# Editing a nanobody against CheW

The target is the CheW protein from Caldicellulosiruptor.

Target sequence: MEQYLIFRLADEHYGLNVNNIENIEKLMPITRVPHTKEYVKGVINLRGEIVPVIDLREKIGVEKEDFGEETRILIVNWKSEFKVGLIIDEVLDVVYLSKEDFDQATRDRNEFKFSIAKYNGLLINIINLEDVLFEKTEEV

Starting nanobody, numbered sequentially along its chain: QVQLVESGGGLVRTGGSLRLSCAASGSLSFLHIWKWYRQAPGLQREWIATIFKDKPNQYASSVEGRFTGSRENEETVYLYLNNLEPEDTAVYYCEVVDLLKMESYWGQGTQVTVSS

The predicted pose of the binder on its target:
């Protein structure tokens, strides 16, 4: 049984293991950086640390909503090596999920495959950061 | 497009030392990290070091205390291999992870051979 942050991207629900999350920030000014992928919105200065920020909606390929009062930046720490900010539309809940909450089926969106969990009548797309943040470049 | 070239490998006796280097050609963003790996014959590629700009480096337990990484500049890093043993024989690879481009790049590797 592990804790997951449940959040919204457009009209869909997503979950991320809390172990990956360092903090949740309100939207703040993002400094644009040239020559990056469209979903890379730039960098923020987070208490003296420069953190890249990506728009998770653009990365995954869901419809973008305008920014609002509920918009947040999830600060995730990947493998204890670096931090990335993920723009999301709304934080909904923090829940415990066990193996029994997971469906054997997966959901595809573009090149991404998500595990599915059920919580309070909702279907939650479970994100694995390794599968979402970086495109694998190693070939056999 | 960024290309990485490792160098400094070679044949060395047990107990010897080598300095490996990894140099990038092309444009890296200002926000990137470097990693070193090795692959011995018949084994899986093994992470051995992560080299940071502004915090202490990380090392695999198999090499900690013997291997030291350092940055020369924004395009070049070193890996100092000390107290080499035959089991350190491998092809050594560098990777750079560009955090603004959200891409990683690999070198083609440099052979290190440690003789008895």
């Amino acid at each position: 049984m592990e804790q997951y942050l449940i959040f919204r991207l457009a009209d869909e629900h997503y979950g991320l293991n809390v172990n990956n999350i360092e903090n949740i920030e309100k939207l703040m000014p993002i400094t644009r950086v040239p020559h990056t992928k469209e979903y890379v919105k730039g960098v923020i200065n987070l208490r003296g640390e420069i953190v890249p920020v990506i728009d998770l909606r653009e990365k995954i390929g869901v419809e973008k909503e305008d920014f609002g009062e509920e918009t947040r930046i999830l600060i995730v720490n990947w493998k204890s090596e670096f931090k990335v900010g993920l723009i999301i539309d709304e934080v909904l809940d923090v829940v415990y999920l066990s193996k029994e909450d997971f469906d054997q089926a997966t959901r595809d969106r573009n090149e991404f495959k998500f595990s599915i969990a059920k919580y309070n009548g909702l279907l939650i797309n479970i994100i694995n950061l390794e599968d979402v943040l970086f495109e694998k470049t190693e070939e056999v | 497009q960024v290309q990485l070239v490792e160098s400094g490998g070679g044949l060395v006796r047990t107990g010897g030392s080598l300095r490996l280097s990894c140099a990038a050609s092309g444009s890296l963003s200002f926000l990137h990290i470097w990693k070193w790996y090795r692959q011995a014959p018949g084994l899986q590629r093994e992470w051995i070091a992560t080299i940071f700009k502004d915090k202490p480096n990380q090392y695999a337990s198999s090499v900690e205390g013997r291997f030291t990484g350092s940055r020369e500049n924004e395009e070049t890093v070193y890996l100092y291999l000390n107290n080499l043993e035959p089991e350190d024989t491998a092809v050594y690879y560098c990777e750079v992870v560009d955090l603004l481009k959200m891409e990683s790049y690999w070198g083609q590797g440099t052979q290190v051979t440690v003789s008895s």

Every structure and every change in binding here is a prediction, not a measurement.

1. The binder's I33 in CDR1 rests against target E81 and F82, and its L99 in CDR3 also meets F82. What do I33R and L99F do together? The design ranks lower, so the starting nanobody remains the incumbent, the best design so far. The variant cannot be placed reliably on CheW, leaving no contacts to explain the result.

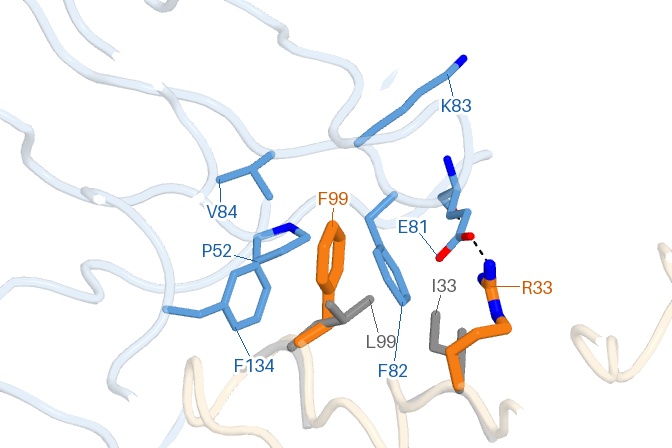
I33R and L99F near target E81 and F82, with old side chains gray, new ones orange and target residues blue. In every panel, a dashed line is a polar contact in that particular model; some don't hold up in repeat predictions, and the text doesn't count them.

2. In CDR3, the backbone of K101 hydrogen-bonds to target K37, while S104 only grazes target T137. How do K101L and S104R fare? They rank higher, and both are carried forward. L101 merely brushes target H35 and K37, and binder M102 takes over the backbone bond. R104 forms a salt bridge with target E130 and lies against F134, making it the likelier contributor, though neither edit is tested alone.

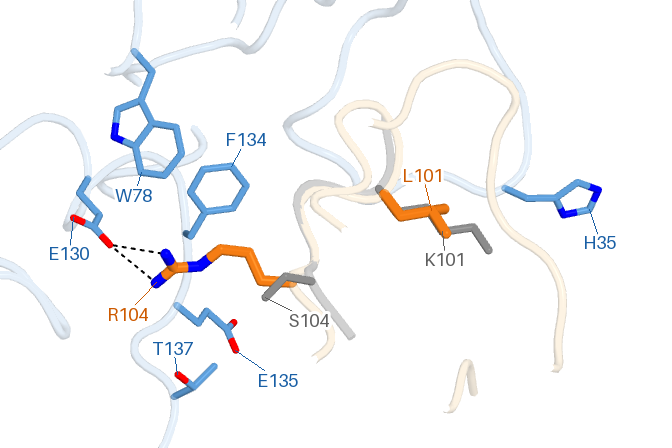
K101L and S104R with target H35, E130, F134 and T137.

3. V97 in CDR3 sits against target F82 and F134. What follows from V97A? The edit is predicted to be severely damaging and is dropped. Alanine still reaches F134 but loses F82, and binder M102 loses its bond to target K37. Valine's branches probably fill space between the aromatic rings that a lone methyl group cannot.

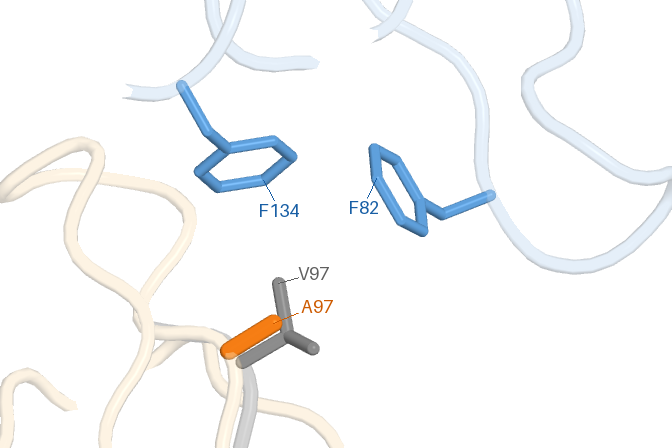
V97A beside target F82 and F134.

4. Binder F52 in CDR2 contacts target E81, and L100 in CDR3 contacts target V33. Where does a design with F52Y and L100F rank? It ranks lower, and the incumbent stays. Y52 keeps E81 and F100 adds target V43, but binder L31 leaves target P52, while binder M102 trades target Y39 for V40 and P52. The added bulk may displace neighbouring side chains.

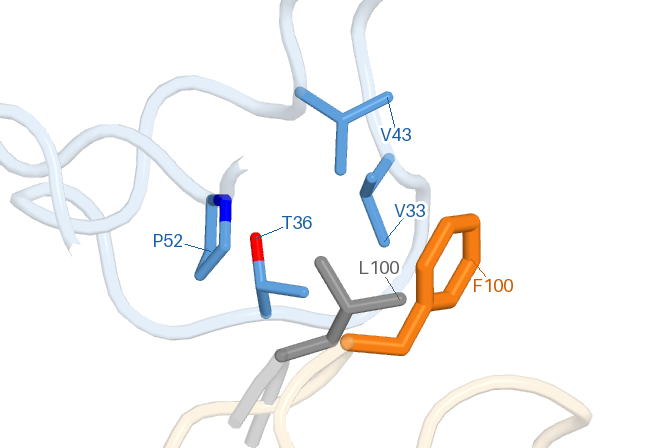
L100F among target V33, T36, V43 and P52.

5. In the incumbent, I33 leans on target F82, and L101 skims target H35 and K37. What is the effect of I33F with L101G? The pair is predicted to be tolerated, ranking about level, and is not adopted. F33 touches target E81 and F82, G101 takes the K37 backbone bond from binder M102, and binder L100 gains target V43. Binder V97 loses F82, however, so gains and losses may cancel.

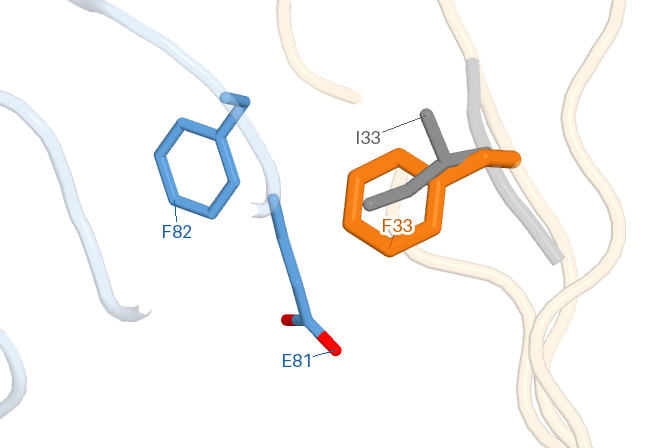
I33F next to target E81 and F82.

6. L31 in CDR1 covers target P52, while binder R104 engages target E130 and F134. How does the design respond to L31F and R104M? It ranks far lower, and both edits are discarded. No dependable bound arrangement emerges. Uncharged methionine cannot keep the salt bridge, but the larger ring at position 31 could also be responsible.

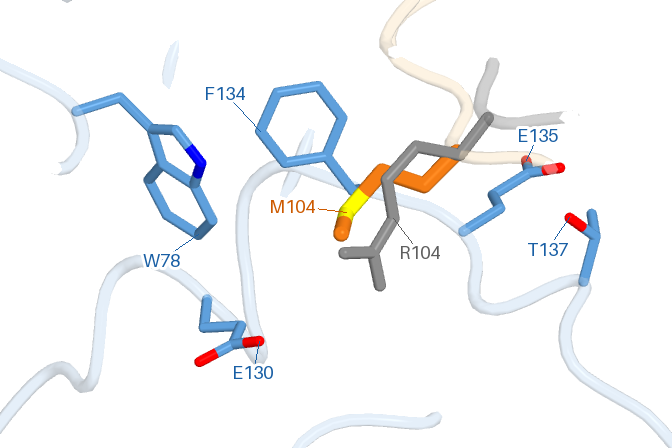
R104M with target W78, E130 and F134.

7. K35 in CDR1 lies against target E81 and forms a salt bridge with it, close to the like charge of target K79. What does K35R bring? It is predicted to be advantageous and joins the incumbent. R35 keeps the bridge, and both it and binder R104 now contact target W78, although binder M102 loses its backbone bond. Arginine's flat, charged tip plausibly suits the tryptophan ring. The close approach to K79 also disappears in this model.

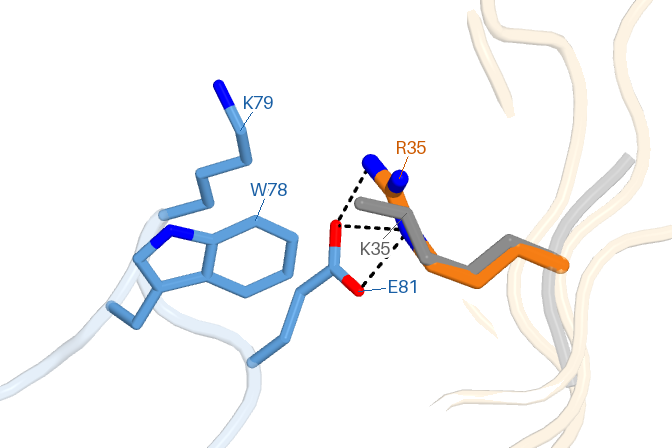
K35R beside target W78, K79 and E81.

8. Binder L101 now donates or accepts a backbone hydrogen bond with target K37. Does L101H change the ranking? It stays about the same, so leucine is retained. Histidine makes the same bond, which suggests that the main chain matters more here than the side chain.

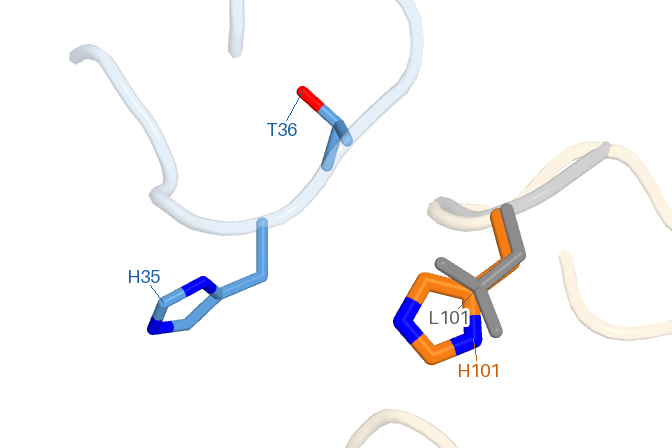
L101H near target H35 and T36.

9. Binder R104 rests on target W78 and F134 and pairs with E130. What happens with R104P? The variant ranks far below the incumbent and is set aside. Proline hardly reaches F134, the W78 and E130 contacts vanish, and binder V97 loses target F82. Losing arginine's reach and charge probably matters, and proline may also distort the backbone.

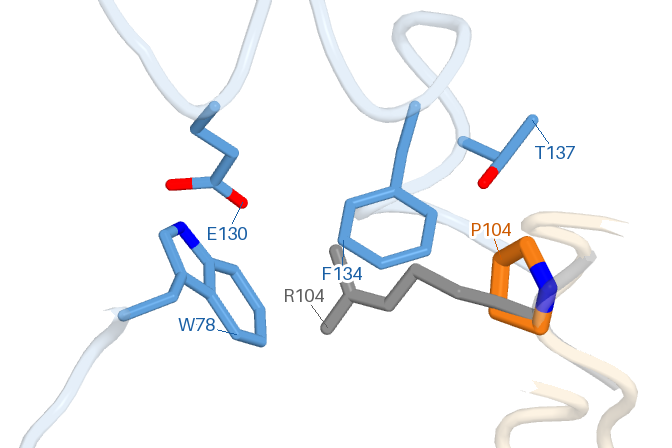
R104P with target W78, E130, F134 and T137.

10. Binder I33 and L99 both touch target F82. How do I33L and L99H compare with the incumbent? They are predicted to be tolerated, with no clear gain, and are not kept. L33 shifts to target E81 while H99 holds F82. Binder M102 regains its backbone bond, but binder R35 nears target K79. Positions 33 and 99 seem to allow some variety.

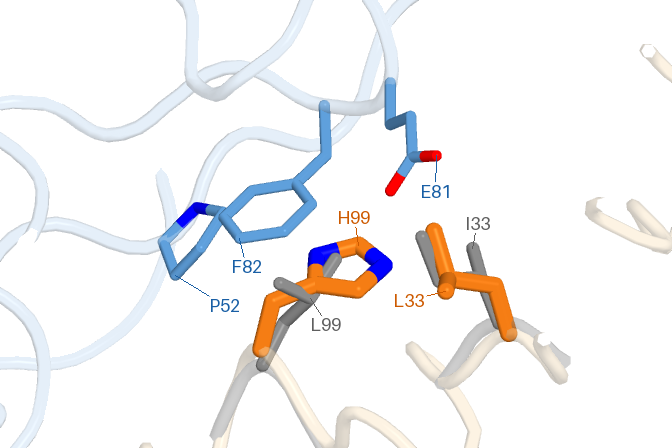
I33L and L99H near target P52, E81 and F82.

11. T50 in CDR2 touches and hydrogen-bonds to target E81, and binder I33 meets target F82. What comes of I33P with T50N? The combination is predicted to be highly damaging, leaving the incumbent in place. Both new residues contact F82, but the hydrogen bond to E81 is gone. Binder R35 loses its E81 bridge and target W78, settling against K79 and F82, and binder Q58 loses its bond to the backbone of target S80. This broken polar network is the likely cause, though either edit could trigger it.

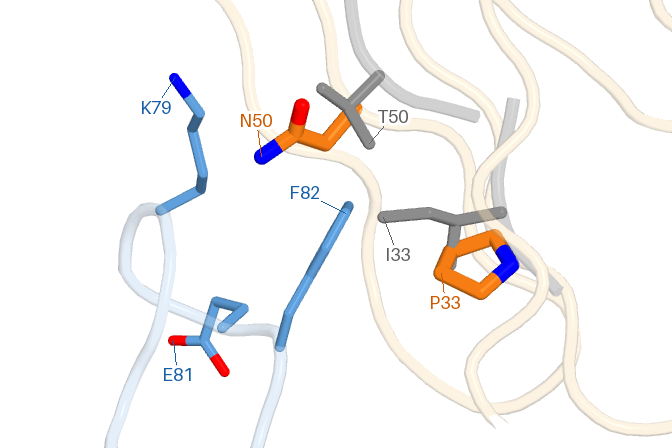
I33P and T50N with target K79, E81 and F82.

12. Binder L100 sits on target V33, and binder R104 spans target W78, E130 and F134. Where do L100F and R104V place the design? It ranks much lower and is not taken forward. Its modelled position is too uncertain for contacts to be read. Valine lacks arginine's length and charge, a plausible cost, but L100F may share the blame.

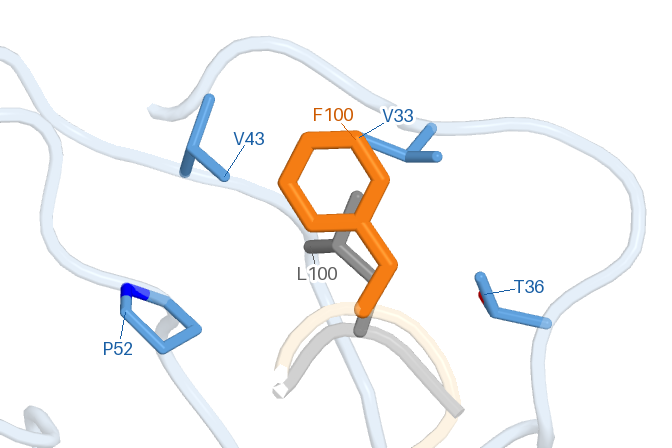
L100F beside target V33, T36, V43 and P52.

13. Binder R35 and R104 both touch target W78 and bridge to E81 and E130 respectively, with R104 also on F134. What results from R35K and R104S? A large fall in rank follows, so both arginines stay. K35 still bridges to E81, but leaves W78 and sits near target K79, while S104 makes no lasting contact. The pair appears to undo the gains of rounds 2 and 7, in unknown proportions.

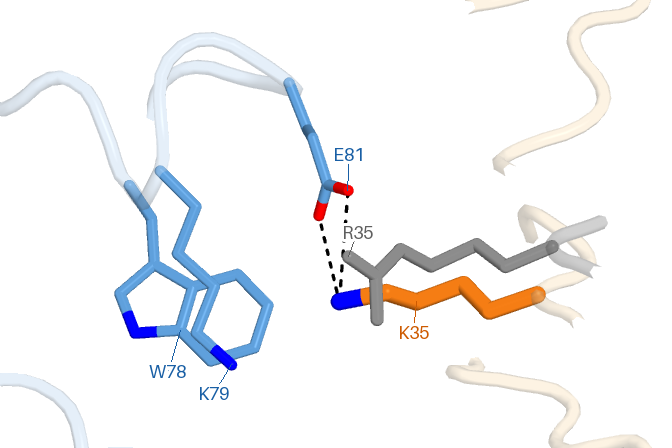
R35K near target W78, K79 and E81.

14. In CDR3, L100 contacts target V33, and E103 lies along target K37 in a salt bridge. How do L100S and E103I turn out? They are predicted to be damaging and are dropped. S100 only skirts target V33, T36 and V40, and I103 moves to target E135. Binder M102 gains target V84 and a backbone bond with E135 but gives up Y39 and I54. The new contacts apparently fail to repay the lost hydrophobic packing and charge pair.

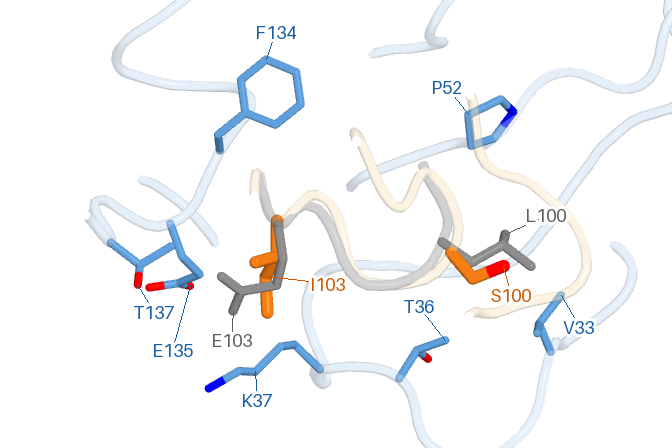
L100S and E103I with target V33, T36, K37 and E135.

15. K55 in CDR2 hydrogen-bonds to the backbone of target E81, and binder L99 touches target F82. What do K55R and L99P do? The design ranks higher and becomes the incumbent. R55 bonds to the backbone of target S80, and P99 keeps F82. Binder F30 gains target I50 and binder I33 gains E81, although binder R35 again nears target K79. Proline may steady the CDR3 loop, but the two edits cannot be credited separately.

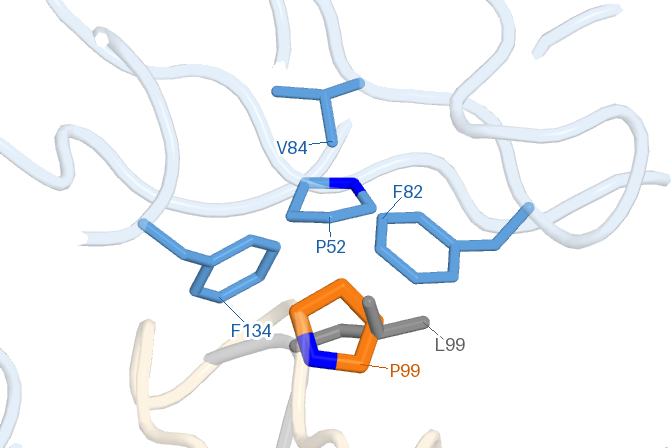
L99P among target P52, F82, V84 and F134.

The best design overall carries K35R, K55R, L99P, K101L and S104R. It ranks far higher than the start, and its interface is predicted with confidence.

Final sequence: QVQLVESGGGLVRTGGSLRLSCAASGSLSFLHIWRWYRQAPGLQREWIATIFKDRPNQYASSVEGRFTGSRENEETVYLYLNNLEPEDTAVYYCEVVDPLLMERYWGQGTQVTVSS

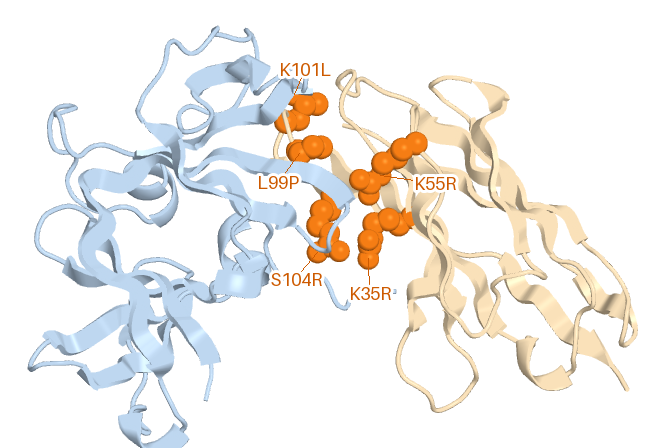
The whole final complex, with the target pale blue, the binder pale orange and side chains that differ from the start as orange spheres.

The predictions favor a binder that covers CheW's aromatic W78, F82 and F134 while pairing with the acidic residues nearby. Arginines at binder positions 35 and 104 do both, sharing W78 and bridging to target E81 and E130. Position 97 is better filled by valine than by alanine. Hydrophobic binder residues F30, L31, L100 and M102 cover target I50, P52, V33 and the Y39/I54 patch respectively. On the polar side, binder T50 bonds to target E81, binder R55 and Q58 to the backbone of target S80, and binder E103 pairs with target K37.

Binder position 101 appears permissive, and position 99 can meet target F82 as leucine, histidine or proline. The predictions argue against shrinking V97, replacing R104 or disrupting the bonds around target E81. With less certainty, because the edits come in pairs, they also disfavor phenylalanine or serine at binder position 100 and arginine or proline at position 33.